# Mutating an antibody Fv against an archaeal RelE/ParE toxin

The target was an archaeal RelE/ParE family toxin from a type II toxin-antitoxin system: MTFTVTLASQPRKFIKKLSEPNLARVFKKLDALSSNPLPKGAKIVEGRREKTYRVRAGDIRILYTVFWEEKVVLISIIDRRPTAYR

The starting binder was an antibody Fv: VH: QVQLVQSGAEVKKPGSSVKVSCKASGGIFSRDAISWVRQAPGQGLEWMGGIFPGIGETNYAQKFQGRVTITADESTSTAYMELSSLRSEDTAVYYCARASKSLGYGADIWGQGTMVTVSS VL: DIQMTQSPSTLSASVGDRVTITCRASRDEDILIAWYQQKPGKAPKLLIYLDKRLLSGVPSRFSGSGSGTEFTLTISSLQPDDFATYYCQQSYNYLNKTFGGGTKVEIK

In silico complex, binder last:
Amino acid sequence: MTFTVTLASQPRKFIKKLSEPNLARVFKKLDALSSNPLPKGAKIVEGRREKTYRVRAGDIRILYTVFWEEKVVLISIIDRRPTAYR
Amino acid sequence: QVQLVQSGAEVKKPGSSVKVSCKASGGIFSRDAISWVRQAPGQGLEWMGGIFPGIGETNYAQKFQGRVTITADESTSTAYMELSSLRSEDTAVYYCARASKSLGYGADIWGQGTMVTVSS
Amino acid sequence: DIQMTQSPSTLSASVGDRVTITCRASRDEDILIAWYQQKPGKAPKLLIYLDKRLLSGVPSRFSGSGSGTEFTLTISSLQPDDFATYYCQQSYNYLNKTFGGGTKVEIK
């Protein structure tokens, strides 16, 4: 079973800024979501209007919604989470 | 390796329809969009529309709305483009192309092209 | 639909010249730009994606730049193999695309 992964506006802007290694990591994760939108380690993000999941590609988080009937994974946010905590 | 192989050249009369096929081999058909692009002799590239085969979602360029239908059959890994009410200005080479999300939906794989000639 | 205005339509140049081709979008919609090279009788060949990233195997004399509504393809030192027609393409999303009108690069 294969889902179509699509990018909203913020992810389209963000991926233009990524280094080549980080771009590859992100797209490897997006390809995995295409095959299985609920991988091990996916977490629900609280307080969102749509049911939203989060996965990580290194220090980059990826937030998405799954439209099960349409077989679409919509990527709503991709951003970098610095390791600021100690 | 992914390849796109298109159906052969066609000669059509004005007012008729043409249906061009685009078969994907050596790769995954449903993950990326298939675009249809035409080029009249001596003219530029013109995006006609596209489909996500996995969900069947389509969109068409405004110029072709109402005349073009794009479909896909996952079981045969084949996309189709049908253009109706043909006119002489529809004489062109018609390409299918795979647009990959990792390439910003740039098309890295192209079919060989199908010449469609519309003449009386 | 987002319109792409490409200029110039034809450009005469010599081997070694710096060549610049421009595409302008009718709106700033966070579009993704690709650049293609096409030689007669052949399908287009992708050169640049995501505005400025070179596809593997494309010579480094090609570069892309720009943001917002204005985008540029540059060939830093034109080679004999580079005489061809070049097209920009915008992608607003996976099913909303527009080509520029093309730029034919001819030998002077």

The site centred on the target's N-terminal strand (T4 to L7) and the helical segments after it. It included a basic stretch (R12, K13, K16), a nonpolar patch (V5, L7, I15, L23, F27, L30) and a polar rim (T2, D31, S35, K71).

Every structure and binding outcome described here was computed, not measured. Numbering is sequential along each chain and follows no antibody convention. Each design was made from, and compared with, the baseline, meaning the best design up to that point.

## Light-chain L32K

Computed binding went down sharply with light-chain L32K. The leucine had rested against target R12, whereas the lysine variant could not be placed reliably on the target. A positive charge facing the basic stretch was a plausible cause.

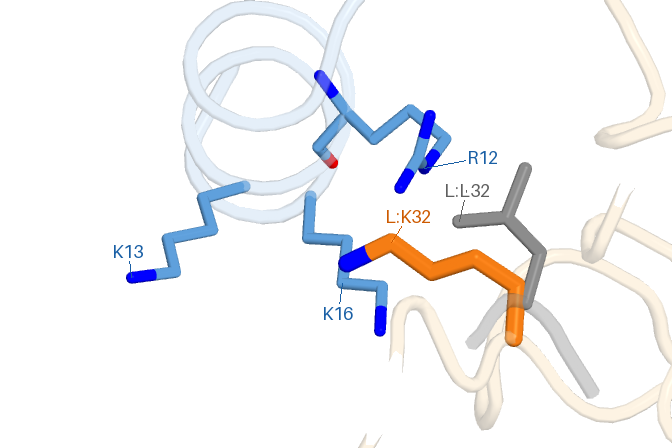
Light-chain L32K laid onto the earlier pose, with the old side chain in gray, the new one in orange and target R12, K13 and K16 in blue. The close-ups each come from a single predicted structure, whose polar contacts are dashed; the text follows the consensus of the predictions, so the two can differ.

## Heavy-chain S102T

Heavy-chain S102T left predicted binding essentially unchanged and was not kept. Serine and threonine both lay against target F27, so the extra methyl group apparently added little. At target T2, a hydrogen bond from heavy-chain S30 disappeared and a contact from heavy-chain F52 appeared.

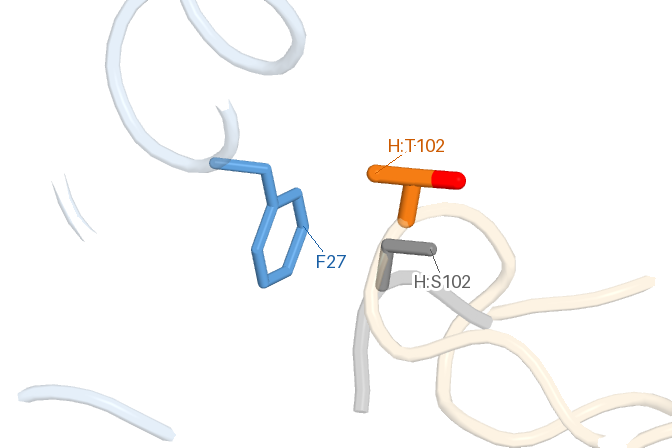
Heavy-chain S102T beside target F27.

## Heavy-chain K101L

Heavy-chain K101L gave a far better predicted binder, which became the baseline. In CDR-H3, the lysine had formed a salt bridge with target D31 while lying across target V5 and F27. Leucine gave up the bridge, kept those nonpolar contacts and reached target L7 and L30 as well. Light-chain L50 also gained contact with target F27. Covering this patch with hydrocarbon was probably worth more than an ion pair, since partly burying a charge strips it of water.

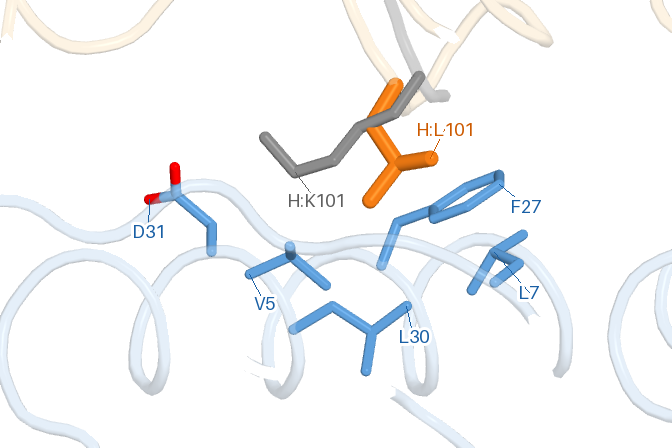
Heavy-chain K101L among target V5, L7, F27, L30 and D31.

## Heavy-chain I55D

The design with heavy-chain I55D came out far behind in the prediction. Aspartate retained the isoleucine's contact with target K71 and added a hydrogen bond to target T4, while light-chain L50 lost contact with target F27. The new bond may have been outweighed by the cost of desolvating a carboxylate, or by repulsion from nearby target E70.

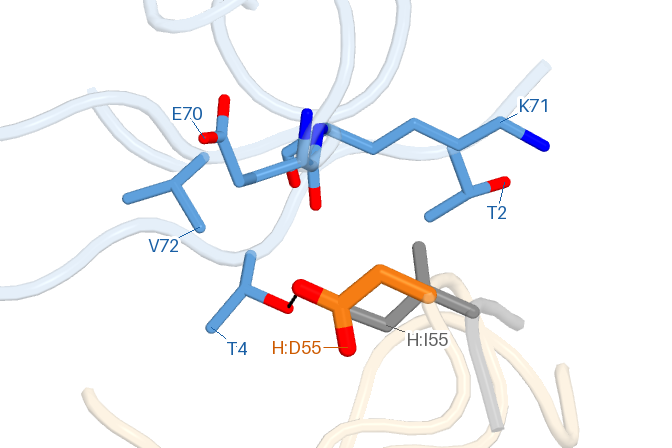
Heavy-chain I55D with target T2, T4, E70, K71 and V72.

## Heavy-chain L101F

Predicted binding was reduced by heavy-chain L101F. Phenylalanine met the same target residues as leucine (V5, L7, F27 and L30), but light-chain L50 no longer reached target F27. Both side chains are nonpolar, so the difference probably lay in shape, with the larger, rigid ring fitting less well.

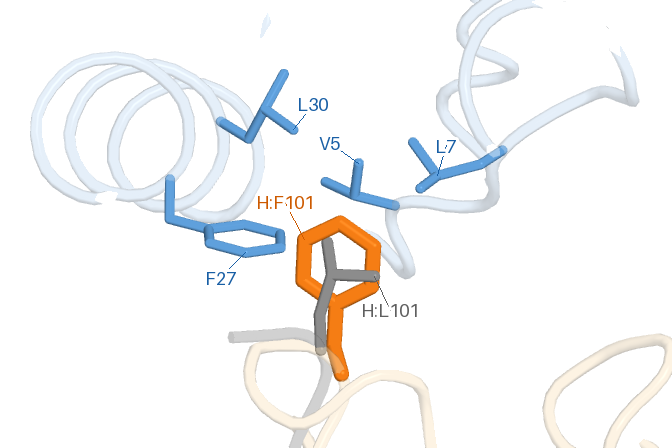
Heavy-chain L101F against target V5, L7, F27 and L30.

## Heavy-chain R31D

Heavy-chain R31D made a much poorer predicted binder. In the baseline, this CDR-H1 arginine formed a salt bridge with target D31 and a hydrogen bond with target S35. With aspartate, the prediction settled on no dependable arrangement of the complex. The reversal would have set one carboxylate near another, a likely source of repulsion.

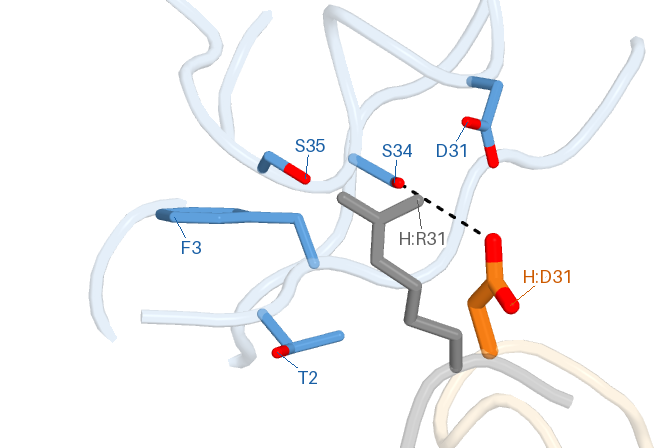
Heavy-chain R31D with target T2, F3, D31, S34 and S35.

## Light-chain K52E

With light-chain K52E, computed binding went down. The lysine had only grazed target K16, and glutamate, despite its complementary charge, found no lasting partner on the target. The contact between light-chain L50 and target F27 was also lost, suggesting an indirect effect on how CDR-L2 sat.

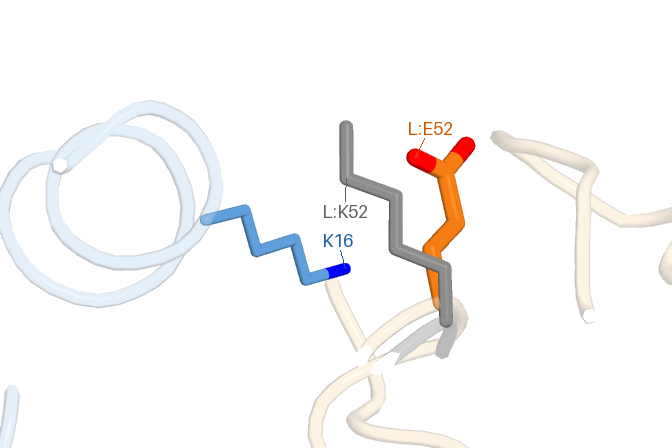
Light-chain K52E near target K16.

## Heavy-chain R31H

Heavy-chain R31H came out about level in the prediction, and the baseline kept its arginine. The salt bridge to target D31 and hydrogen bond to target S35 gave way to glancing contacts with target T2, D31, S34 and S35. Those bonds thus seemed dispensable, and the earlier aspartate had more likely suffered from its negative charge than from their loss.

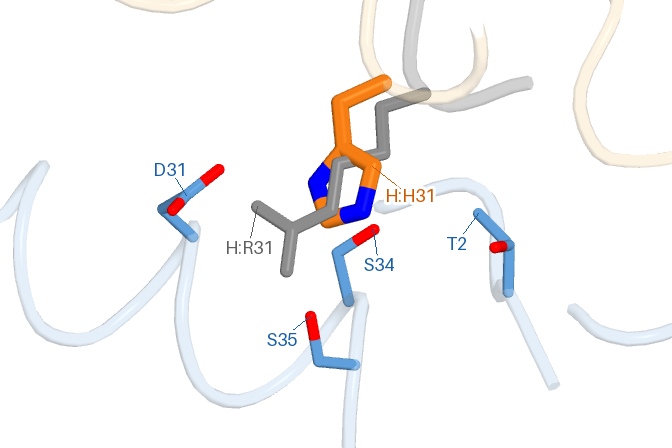
Heavy-chain R31H alongside target T2, D31, S34 and S35.

## Light-chain Y92G

Light-chain Y92G reduced predicted binding. The CDR-L3 tyrosine had lain against target R12, which glycine scarcely reached. A hydrogen bond gained between heavy-chain Y105 and the backbone of target V5 did not compensate. The ring probably offered the arginine a useful flat surface, and glycine may also have loosened the loop.

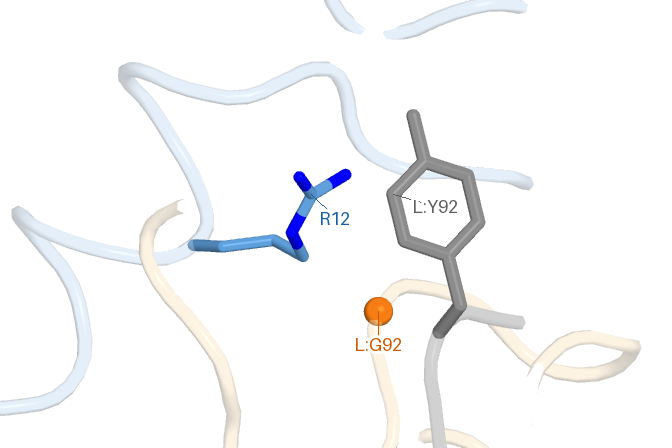
Light-chain Y92G next to target R12.

## Light-chain D30W

Light-chain D30W came out behind in the prediction. In CDR-L1, the aspartate had made a hydrogen bond to target S9, a backbone hydrogen bond to target R12 and a salt bridge with target K13. Tryptophan leaned on target S9 and K13 but made none of these bonds. Its bulk may have kept the loop from sitting close to the helix.

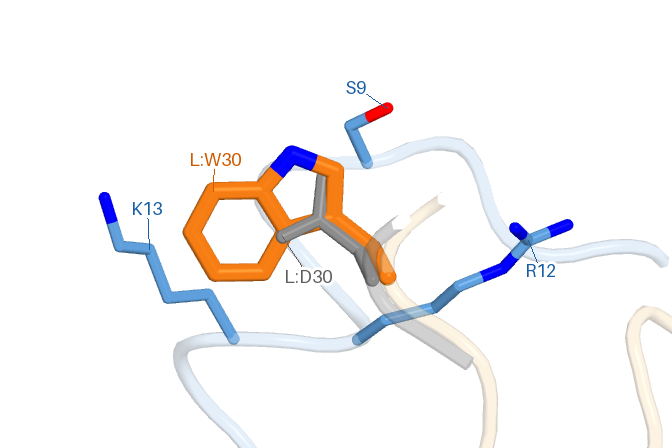
Light-chain D30W facing target S9, R12 and K13.

## Light-chain I31F

Computed binding went up with light-chain I31F, which joined heavy-chain K101L in the baseline. Both isoleucine and phenylalanine hydrogen-bonded to target K16 through their own backbone, and the ring gained no target contact. The contacts therefore did not explain the improvement.

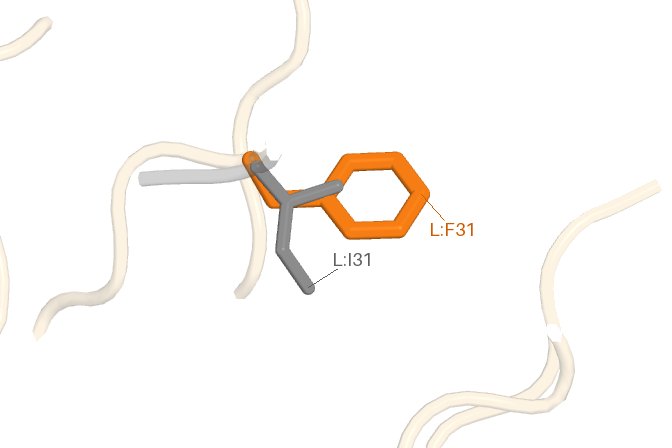
Light-chain I31F, with no target residue close enough to be drawn.

## Light-chain R53L

Light-chain R53L produced a poorer predicted binder. The arginine had hydrogen-bonded to the backbone of target I15, K16 and L18, formed a salt bridge with target E20 and rested on target L23. Leucine merely brushed the last two, and a new bond from light-chain K52 to the backbone of target K16 did not make up the loss. Carbonyls exposed at a helix end favor hydrogen-bond donors, which probably explained the preference for arginine.

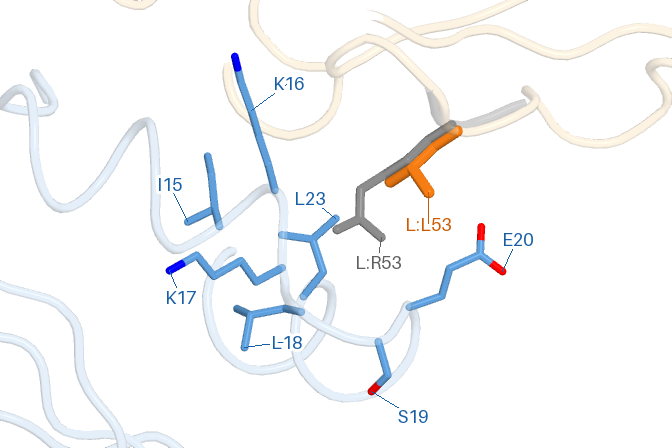
Light-chain R53L with target I15 through E20 and L23.

## Light-chain D30A

Predicted binding was about the same with light-chain D30A, which was not carried forward. Alanine lost the hydrogen bond to target S9 and the salt bridge with target K13, yet nestled against both and against target R12. Unlike tryptophan, it preserved the backbone hydrogen bond to that arginine. A close fit seemed to matter more here than charge.

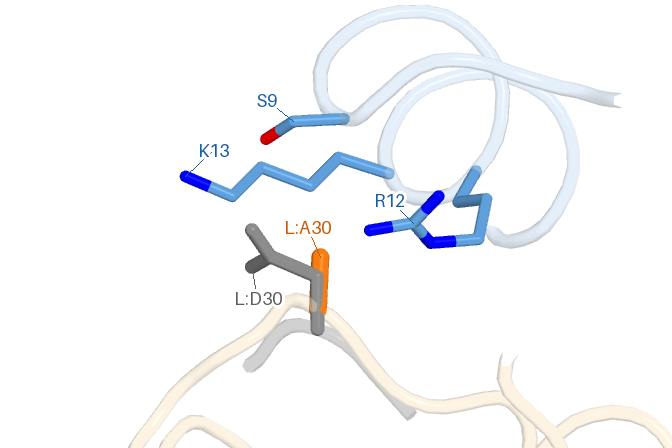
Light-chain D30A facing target S9, R12 and K13.

## Light-chain E29I

Light-chain E29I greatly reduced predicted binding. The glutamate had bonded to target R12 through its backbone, which isoleucine could in principle also do, yet the variant had no well-defined position on the target. That contact alone did not account for the result. The acid may have supplied longer-range attraction to the basic stretch, or the branched isoleucine may have distorted CDR-L1.

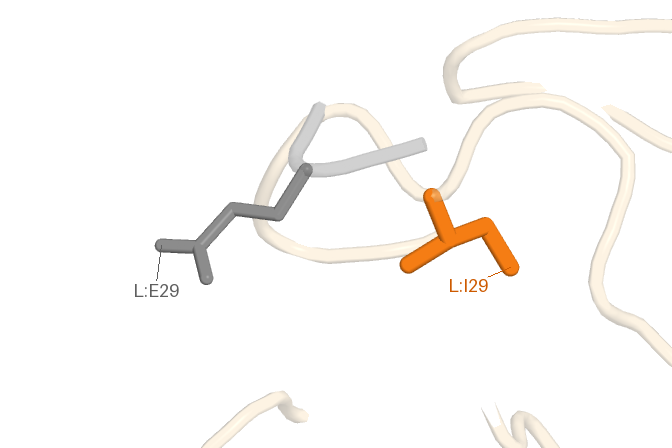
Light-chain E29I laid onto the earlier pose, with no target residue near enough to be drawn.

## Light-chain L50F

The light-chain L50F design fell behind in the prediction. Leucine had touched target I15, L23 and F27, whereas phenylalanine missed L23. Light-chain Y92 gained a backbone hydrogen bond to target R12, but light-chain E29 lost its own. Packing was also lost between heavy-chain L101 and target L30, and between light-chain D30 and target K13. These scattered changes suggested that the ring had nudged the wider interface out of position.

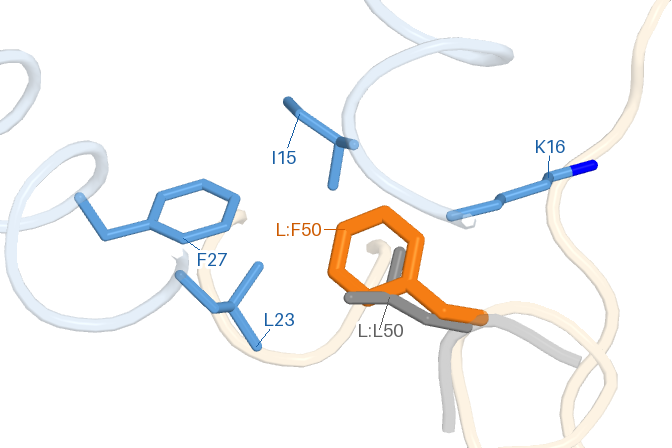
Light-chain L50F among target I15, K16, L23 and F27.

## Heavy-chain S30L

Computed binding held steady with heavy-chain S30L, and the baseline stayed as it was. Serine and leucine alike only skimmed target T2, although light-chain D30 gained packing against target R12. This rim position apparently offered a larger side chain little to bury.

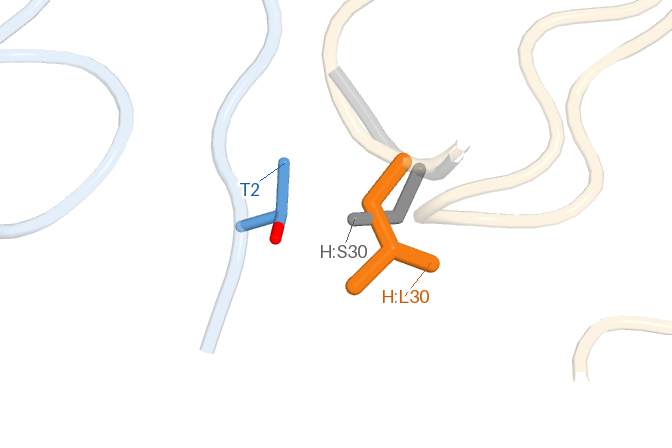
Heavy-chain S30L near target T2.

## Heavy-chain Y105S

Heavy-chain Y105S lowered computed binding. The CDR-H3 tyrosine had hydrogen-bonded to the backbone of target V5, while serine made no persistent target contact, presumably because it was too short. Heavy-chain F52 also parted from target T2, light-chain L50 from target F27 and light-chain Y94 from target T4. The tyrosine may therefore have helped seat both chains.

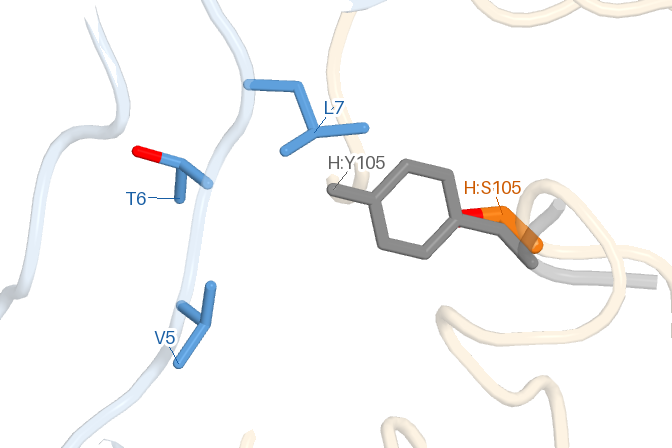
Heavy-chain Y105S beside target V5, T6 and L7.

## Heavy-chain I55N

Predicted binding was improved by heavy-chain I55N, and the mutation was kept. This CDR-H2 asparagine lay against target K71, as isoleucine had, and added a hydrogen bond to its backbone. Heavy-chain F52 also gained contact with target F3. Asparagine resembles aspartate in size but is neutral and can donate hydrogen bonds, which plausibly explained their opposite outcomes.

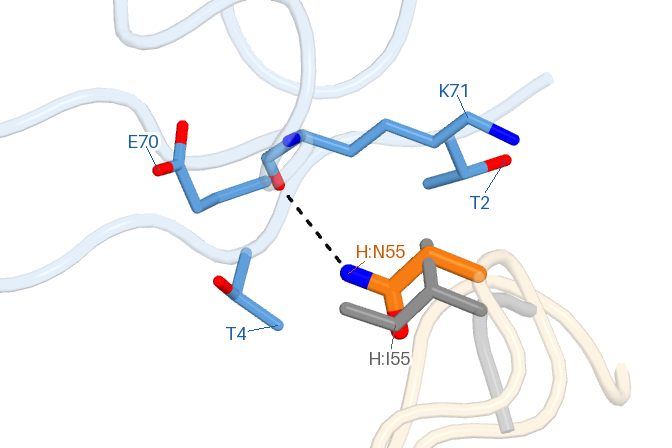
Heavy-chain I55N with target T2, T4, E70 and K71.

## Heavy-chain I55N/K101L with light-chain I31F

The best design combined heavy-chain I55N/K101L with light-chain I31F. Its interface was modelled with confidence, and it came out far ahead of the starting Fv in the prediction.

Its sequence was: VH: QVQLVQSGAEVKKPGSSVKVSCKASGGIFSRDAISWVRQAPGQGLEWMGGIFPGNGETNYAQKFQGRVTITADESTSTAYMELSSLRSEDTAVYYCARASLSLGYGADIWGQGTMVTVSS VL: DIQMTQSPSTLSASVGDRVTITCRASRDEDFLIAWYQQKPGKAPKLLIYLDKRLLSGVPSRFSGSGSGTEFTLTISSLQPDDFATYYCQQSYNYLNKTFGGGTKVEIK

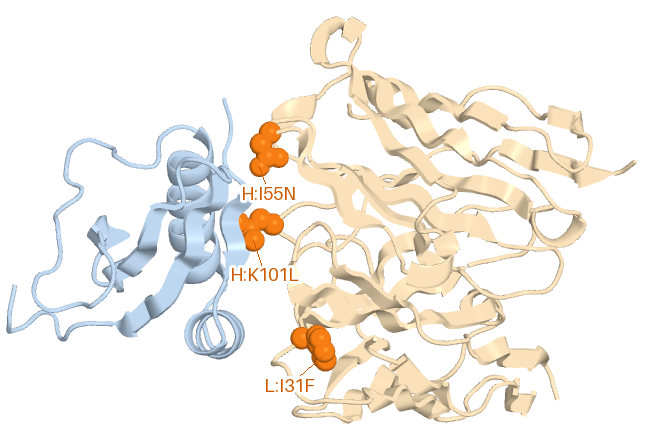
The whole final complex, with the target pale blue, the binder pale orange and the side chains that differ from the start as orange spheres.

## What the predictions favored

On the target's nonpolar patch, the predictions favored leucine at heavy-chain 101 and light-chain 50. Phenylalanine did worse at both, and lysine did far worse at heavy-chain 101 despite its salt bridge.

Around the patch, they favored side chains that hydrogen-bonded to the target's backbone: asparagine at heavy-chain 55, tyrosine at heavy-chain 105 and arginine at light-chain 53. Along the basic stretch, the preferred light-chain residues were L32 and Y92 against target R12, with a small residue, aspartate or alanine, at position 30. Light-chain E29, F31 and K52 were also preferred, for reasons their direct contacts left unclear.

Heavy-chain 30, 31 and 102 tolerated leucine, histidine and threonine, respectively, without benefit. The changes most to be avoided, judging by predicted binding, were aspartate at heavy-chain 31 or 55, near the target's acidic residues, and lysine at light-chain 32 or isoleucine at light-chain 29, in the loop facing its basic stretch.